Q: The target is a bacterial VOC domain-containing protein: MVPQTQGIAFNLDADAFITFGRSLPGAIRDPSGQPLELHHIVDFDLCWAFNLTDPWGNHYELNCYEYERIRRELVEARNVEPQRYWPRGD

The starting nanobody, numbered sequentially along its chain like the target, is: DVQLVESGGGLVQPGGSLRLSCAASGDTSLINAMGWYRQAPGKQRELVATIIFSGGTNYADSVKGRFTISRDNAKNTVYLQMNSLRPEDTAVYYCNAFVWSSSGTYKNYWGQGTLVTVSS

A model of the two together, with the target as the first chain:
Amino acid sequence: MVPQTQGIAFNLDADAFITFGRSLPGAIRDPSGQPLELHHIVDFDLCWAFNLTDPWGNHYELNCYEYERIRRELVEARNVEPQRYWPRGD
Amino acid sequence: DVQLVESGGGLVQPGGSLRLSCAASGDTSLINAMGWYRQAPGKQRELVATIIFSGGTNYADSVKGRFTISRDNAKNTVYLQMNSLRPEDTAVYYCNAFVWSSSGTYKNYWGQGTLVTVSS
């Protein structure tokens, strides 16, 4: 893995992604420096993702492509309203 | 803030090709995804193609196999290669960016659009 000035993406399997999501909130920060929370999860339709930052401002994306499993076992199971990328038309 | 400028639109015959560009400027380090939408007269704006931070792409069914979204990170630019164009692809094409804001939410930014006309 080669560090980038704009950040790094990690593809997690569903077990790891769910474990991470269930641990929130904790010490992990979102890009605004506030505690990362489960409802910050992003629905990209092809995958689910969390965006986080380290103390130096590096952006990390954690994603999981096992879409239906995350939807059922994390999002619906915890009654979460995710962030949606694909906005409705004007 | 992020600013988006589309280019590459024009008049083309059915079966032809065009390549749209969307150059992003401003606070581009917070861009989480970019995409193309289009709006034909009298219709709602519809999603055409997206590319997310990690590189994954997604397409509307109506353009699969004909359109390709790509990204050049060095130029902060996203492209839409449109092949085998049809009259029903006629629309104003808008670039969109999905950006993490300092207020702790995501915001959508839009370009002003570029017109694509496909007609014989």

A: Every structure and binding effect here is predicted by computation, not measured.

Q: The first mutant puts methionine in place of the binder's Ala33, histidine in place of Phe53 and leucine in place of Trp100. These contact, respectively, target Tyr85; Gly7 and Glu61; and Asp30, Pro31, Ser32 and His40. What happens?

A: It scores far below the starting design, which stays the baseline. No reliable binding arrangement emerges, and the three swaps can't be judged separately.

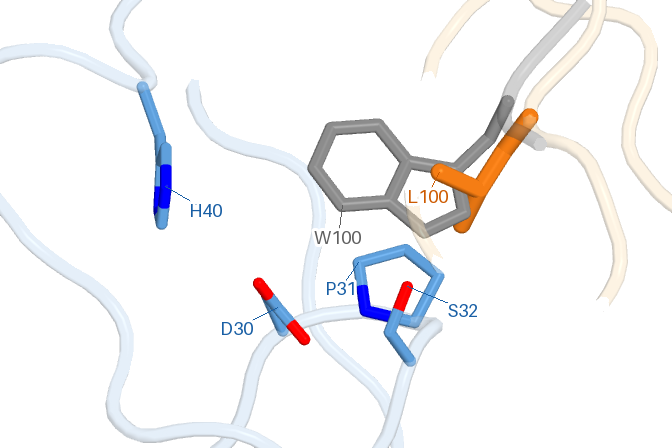
Leucine in place of Trp100, overlaid on the earlier pose near target Asp30, Pro31, Ser32 and His40, with the old side chain gray, the new orange and the target blue. Dashes in these pictures mark polar contacts in a single prediction; the text goes by what most predictions agree on, which may be fewer bonds.

Q: What about arginine in place of Gly104, which in CDR3 only grazes target Ser32 and His40?

A: Predicted affinity rises sharply, making this the baseline. Arg104 forms salt bridges with target Asp30 and Glu37, lies against Gln34, and hydrogen-bonds with Pro35's backbone and His40. Its long, positive side chain probably suits this acidic patch.

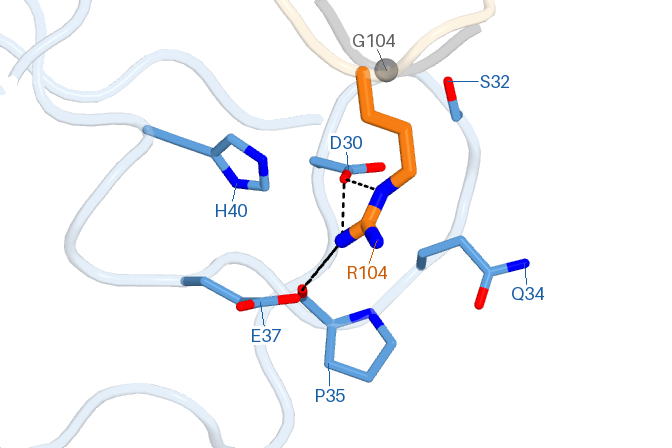
Arginine in place of Gly104, near target Asp30, Gln34 and Glu37.

Q: And isoleucine in place of Trp100, the CDR3 residue that covers target Asp30, Pro31 and His40 and hydrogen-bonds to Ser32?

A: The modelled interaction gets much weaker. Ile100 finds no lasting contact, probably because it lacks both the broad ring and its hydrogen-bond donor.

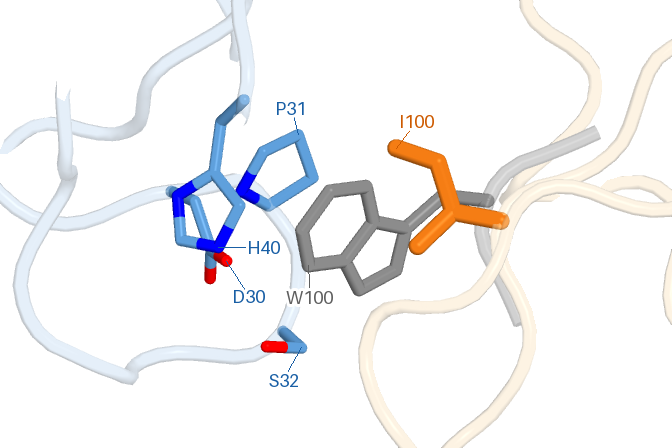
Isoleucine in place of Trp100, near target Pro31, Ser32 and His40.

Q: In CDR3, Asn108 brushes target Arg84, Tyr85 and Trp86. How does tyrosine do in its place?

A: That mutant is far less likely to bind, by the model. Tyr108 contacts target Tyr85 through Pro87 and bonds to Arg84's backbone, but binder Trp100 leaves target Asp30, Pro31 and Ser32. That loss may outweigh the gain.

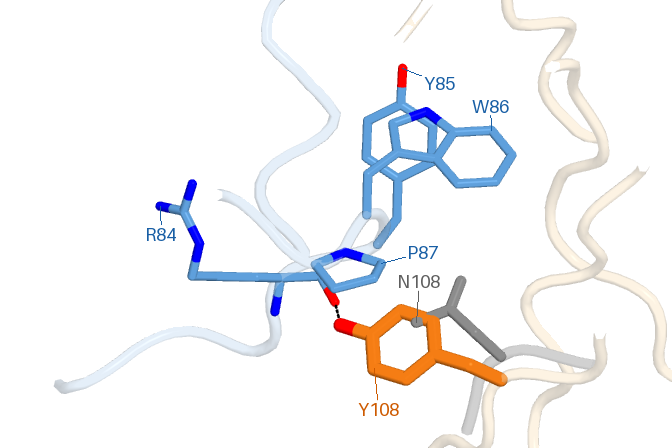
Tyrosine in place of Asn108, near target Arg84 through Pro87.

Q: Next come glutamine in place of Asn32, alanine in place of Ser54 and glycine in place of Arg104. Asn32 touches target Asn51, Ser54 hydrogen-bonds to Glu61 and Asn63, and Arg104 holds the acidic patch.

A: Predicted affinity falls steeply. Gln32 still touches target Asn51, but Ser54's hydrogen bonds and Arg104's salt bridges disappear. Either loss could contribute.

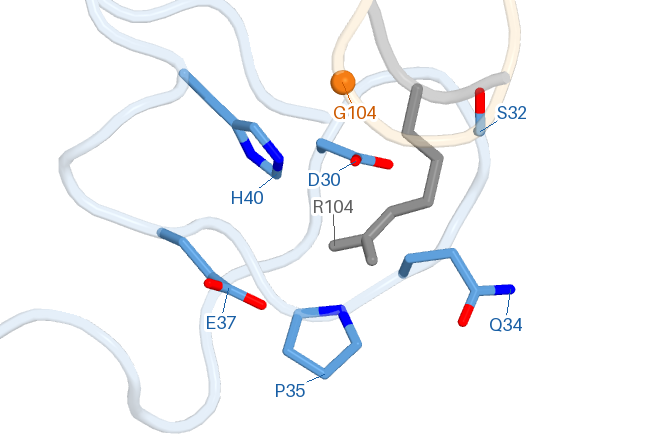
Glycine in place of Arg104, near target Asp30, Glu37 and His40.

Q: What of histidine in place of Gly56, in CDR2, just within reach of target Leu46 and Tyr65?

A: It scores below the baseline. His56 rests against target Tyr65 and hydrogen-bonds to it, but binder Ser54 loses a bond to target Glu61, possibly a poor trade.

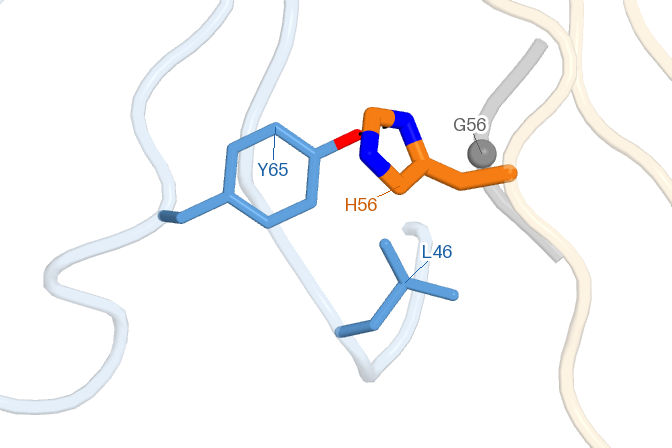
Histidine in place of Gly56, near target Leu46 and Tyr65.

Q: Suppose leucine goes in place of Arg104, the partner of target Asp30 and Glu37?

A: This is expected to be a weaker binder. Leu104 touches target Asp30, Gln34 and His40 but cannot form salt bridges, and binder Trp100 slips from its usual partners. Bulk apparently cannot replace charge here.

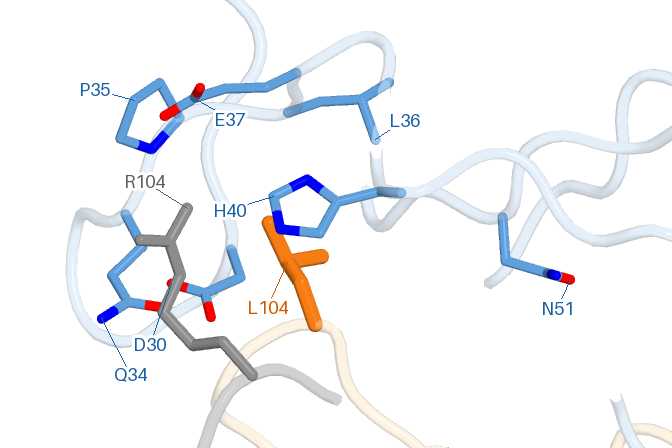
Leucine in place of Arg104, near target Asp30, Gln34, Glu37 and His40.

Q: And phenylalanine in place of Trp100, against target Asp30, Pro31, Ser32 and His40?

A: Predicted affinity falls a long way. The binder shifts, and Phe100 meets target Asn51 and His59 instead. Together with isoleucine's result, this suggests tryptophan's size and ring NH matter beyond being hydrophobic or aromatic.

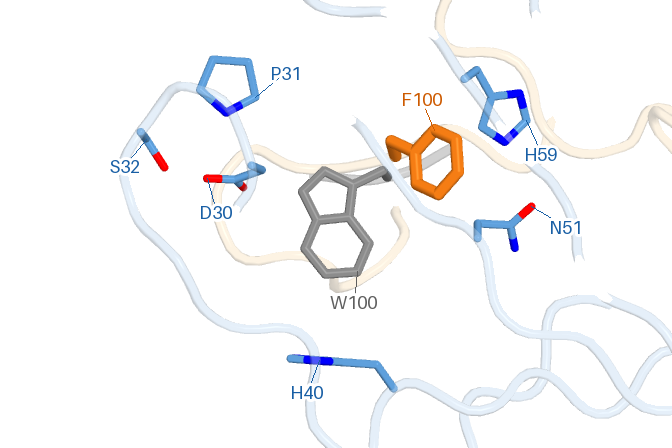
Phenylalanine in place of Trp100, near target Pro31, Ser32, Asn51 and His59.

Q: In CDR1, Ala33 touches target Phe44 and Tyr85. What does serine do in its place?

A: The modelled interaction gets stronger, and this becomes the baseline. Ser33 keeps only the Phe44 contact, while binder Phe98 trades target Val42 and Phe44 for Gln83. These contacts don't explain the gain.

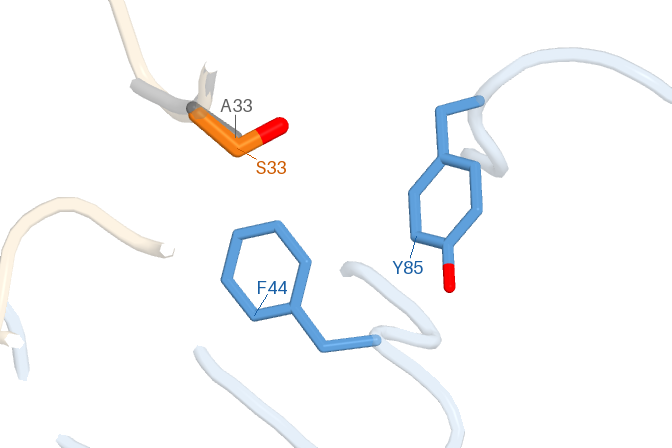
Serine in place of Ala33, near target Phe44 and Tyr85.

Q: Now take methionine in place of Ile52, alanine in place of Ser54 and glycine in place of Arg104. Ile52 leans on target Phe44, Ser54 bonds to Glu61 and Asn63, and Arg104 pairs with Asp30 and Glu37.

A: The mutant scores far below the baseline. Met52 keeps target Phe44 and adds Cys47, and Ala54 touches Ala9. The lost polar contacts are the likelier cause, though no swap is isolated.

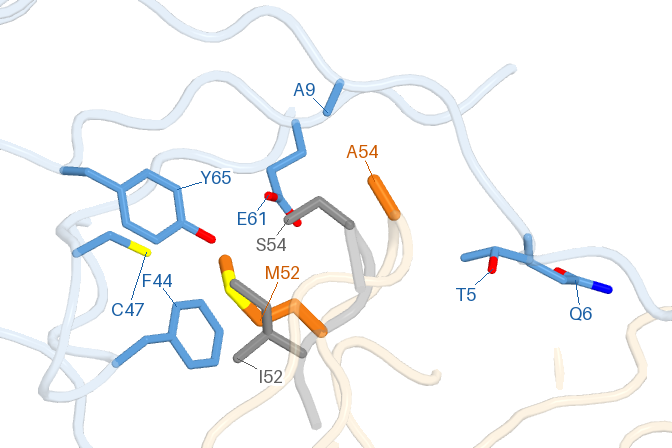
Methionine in place of Ile52 and alanine in place of Ser54, near target Ala9, Phe44, Cys47 and Glu61.

Q: How about phenylalanine in place of Leu30, a CDR1 residue that skims target Pro31 and His59?

A: By the model, it is less likely to bind. Phe30 settles against target Pro31, Thr53 and His59, but binder Asn32 loses target Phe44. The ring may fit poorly with its current neighbors.

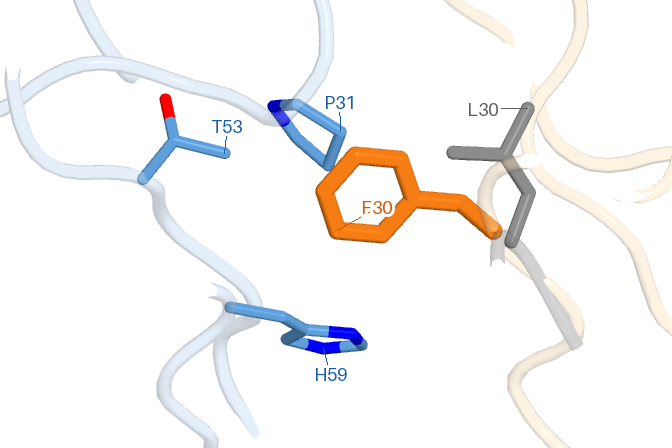
Phenylalanine in place of Leu30, near target Pro31, Thr53 and His59.

Q: Gly35, in CDR1, has no lasting contact with the target. What if arginine takes its place?

A: The modelled interaction weakens greatly. Arg35 meets target Trp86, the binder shifts, and its framework Tyr37 loses hold of that same tryptophan. In this setting, the added bulk seems disruptive.

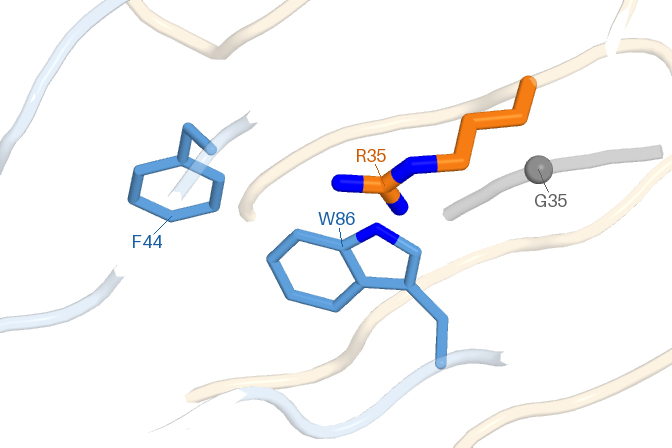
Arginine in place of Gly35, near target Phe44 and Trp86.

Q: What about glycine in place of Arg104 alone, at target Asp30 and Glu37?

A: A much weaker binder is expected. Only a backbone hydrogen bond to target His40 remains. This swap could by itself account for both earlier triple mutants that contain it.

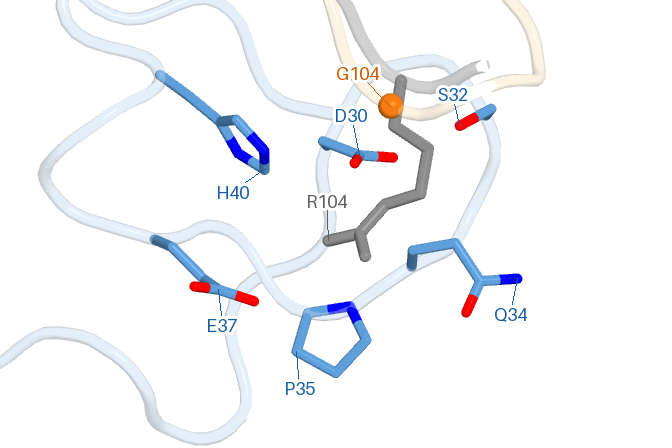
Glycine in place of Arg104, near target Asp30, Glu37 and His40.

Q: Another mutant combines phenylalanine in place of Leu30, threonine in place of Asn32 and arginine in place of Gly35. Leu30 skims target Pro31 and His59, Asn32 touches Phe44 and bonds to Asn51, and Gly35 has no regular partner.

A: Predicted affinity rises, and all three carry into the baseline. Phe30 contacts target Pro31, Thr53, Asn58 and His59; Thr32 meets Asn51 and His59; Arg35 lies against Tyr85. Phe30 and Arg35 each scored lower alone, so the swaps appear interdependent. Threonine may help accommodate them, but it has no separate test.

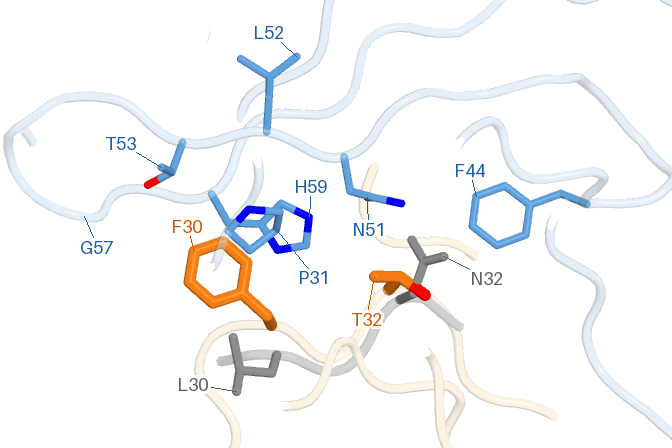
Phenylalanine in place of Leu30 and threonine in place of Asn32, near target Pro31, Asn51, Thr53 and His59.

Q: In CDR3, consider leucine in place of Ser101, lysine in place of Arg104 and serine in place of Tyr106. Ser101 grazes target Ser32, Arg104 holds the acidic patch, and Tyr106 touches Val42 and Gln83 and bonds to Asn51.

A: It scores far below the baseline. The binder moves, Leu101 stays marginal, and neither Lys104 nor Ser106 holds the target. Keeping a positive charge isn't enough here, though lysine can't be singled out.

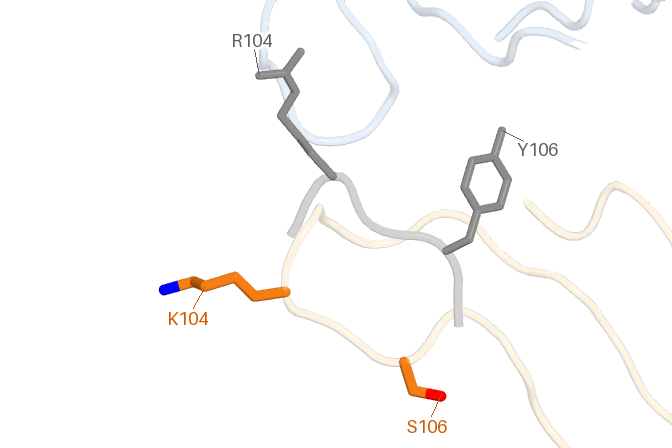
Lysine in place of Arg104 and serine in place of Tyr106, with the old binder overlaid on the new pose and no target residue near enough to draw.

Q: And arginine in place of both Ser29 and Ser33, with proline in place of Ile52? Ser29 brushes target His59, Ser33 touches Phe44, and Ile52 touches Phe44 and Leu46.

A: Predicted affinity drops sharply. Arg29 stays peripheral and Arg33 forms a salt bridge with target Glu61, but Pro52 loses contact and the binder shifts. Crowding or a distorted CDR2 could be responsible.

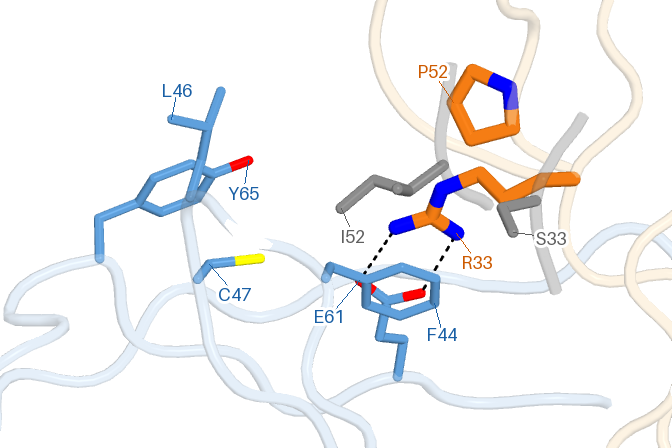
Arginine in place of Ser33 and proline in place of Ile52, near target Phe44, Leu46 and Glu61.

Q: Ser54 bonds to target Glu61 and Asn63, using both side chain and backbone. What happens with proline in its place?

A: The model makes binding far less likely and finds no dependable arrangement. Proline has neither a hydroxyl nor a backbone NH, which probably removes those bonds.

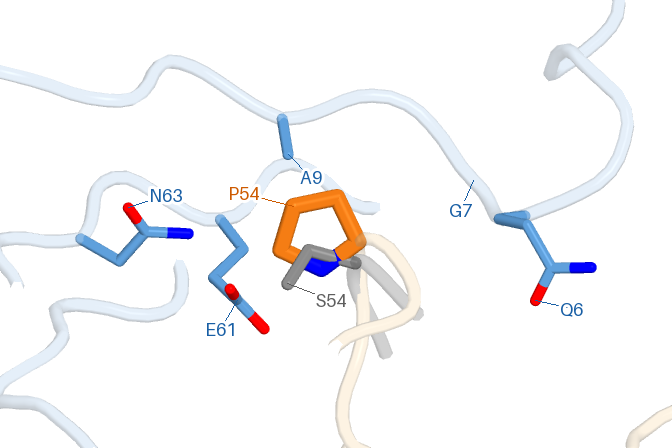
Proline in place of Ser54, overlaid on the earlier pose near target Glu61 and Asn63.

Q: What about phenylalanine in place of Tyr106, which touches target Val42 and Gln83 and hydrogen-bonds to Asn51?

A: The modelled interaction gets far weaker. The binder shifts, Phe106 lands against target Pro31, Asn51, His59 and Tyr85, and binder Phe30 loses much of its hold. Only a hydroxyl is removed, so its bond probably helps set the pose.

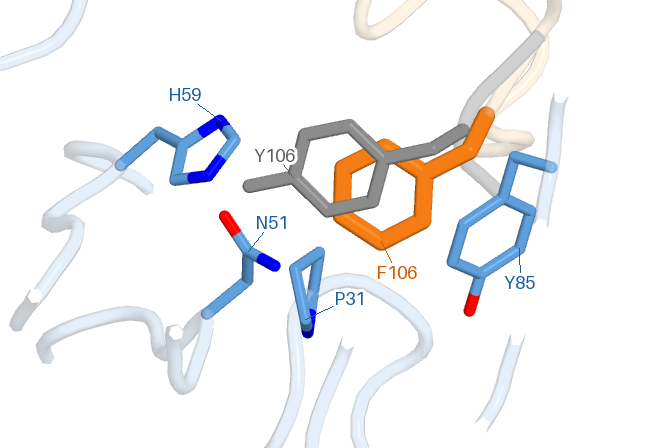
Phenylalanine in place of Tyr106, near target Pro31, Asn51, His59 and Tyr85.

Q: Which design is best overall?

A: The one carrying Phe30, Thr32, Ser33, Arg35 and Arg104, which scores far above the start and has a confidently predicted interface: DVQLVESGGGLVQPGGSLRLSCAASGDTSFITSMRWYRQAPGKQRELVATIIFSGGTNYADSVKGRFTISRDNAKNTVYLQMNSLRPEDTAVYYCNAFVWSSSRTYKNYWGQGTLVTVSS

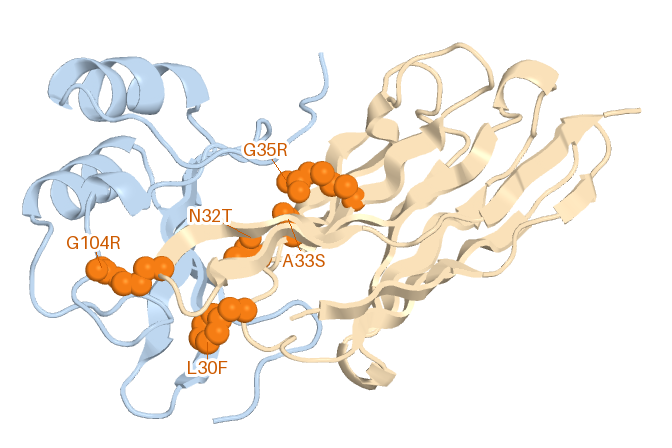
The final complex, with the target pale blue, the binder pale orange and the changed side chains as orange spheres.

Q: What does this target want from a binder?

A: The predictions favor three CDR3 anchors: arginine at 104 for target Asp30 and Glu37, tryptophan at 100 for Pro31, Ser32 and His40, and tyrosine at 106 for its bond to Asn51. In CDR2, they favor Ser54's hydrogen bonds to target Glu61 and Asn63, beside hydrophobic Ile52 and Phe53. In CDR1, they favor a small serine at 33, and Phe30, Thr32 and Arg35 as a set.

They disfavor trimming the anchors, proline at 54, histidine at 56 and tyrosine at 108. New contacts often fail to raise predicted affinity when established ones are lost.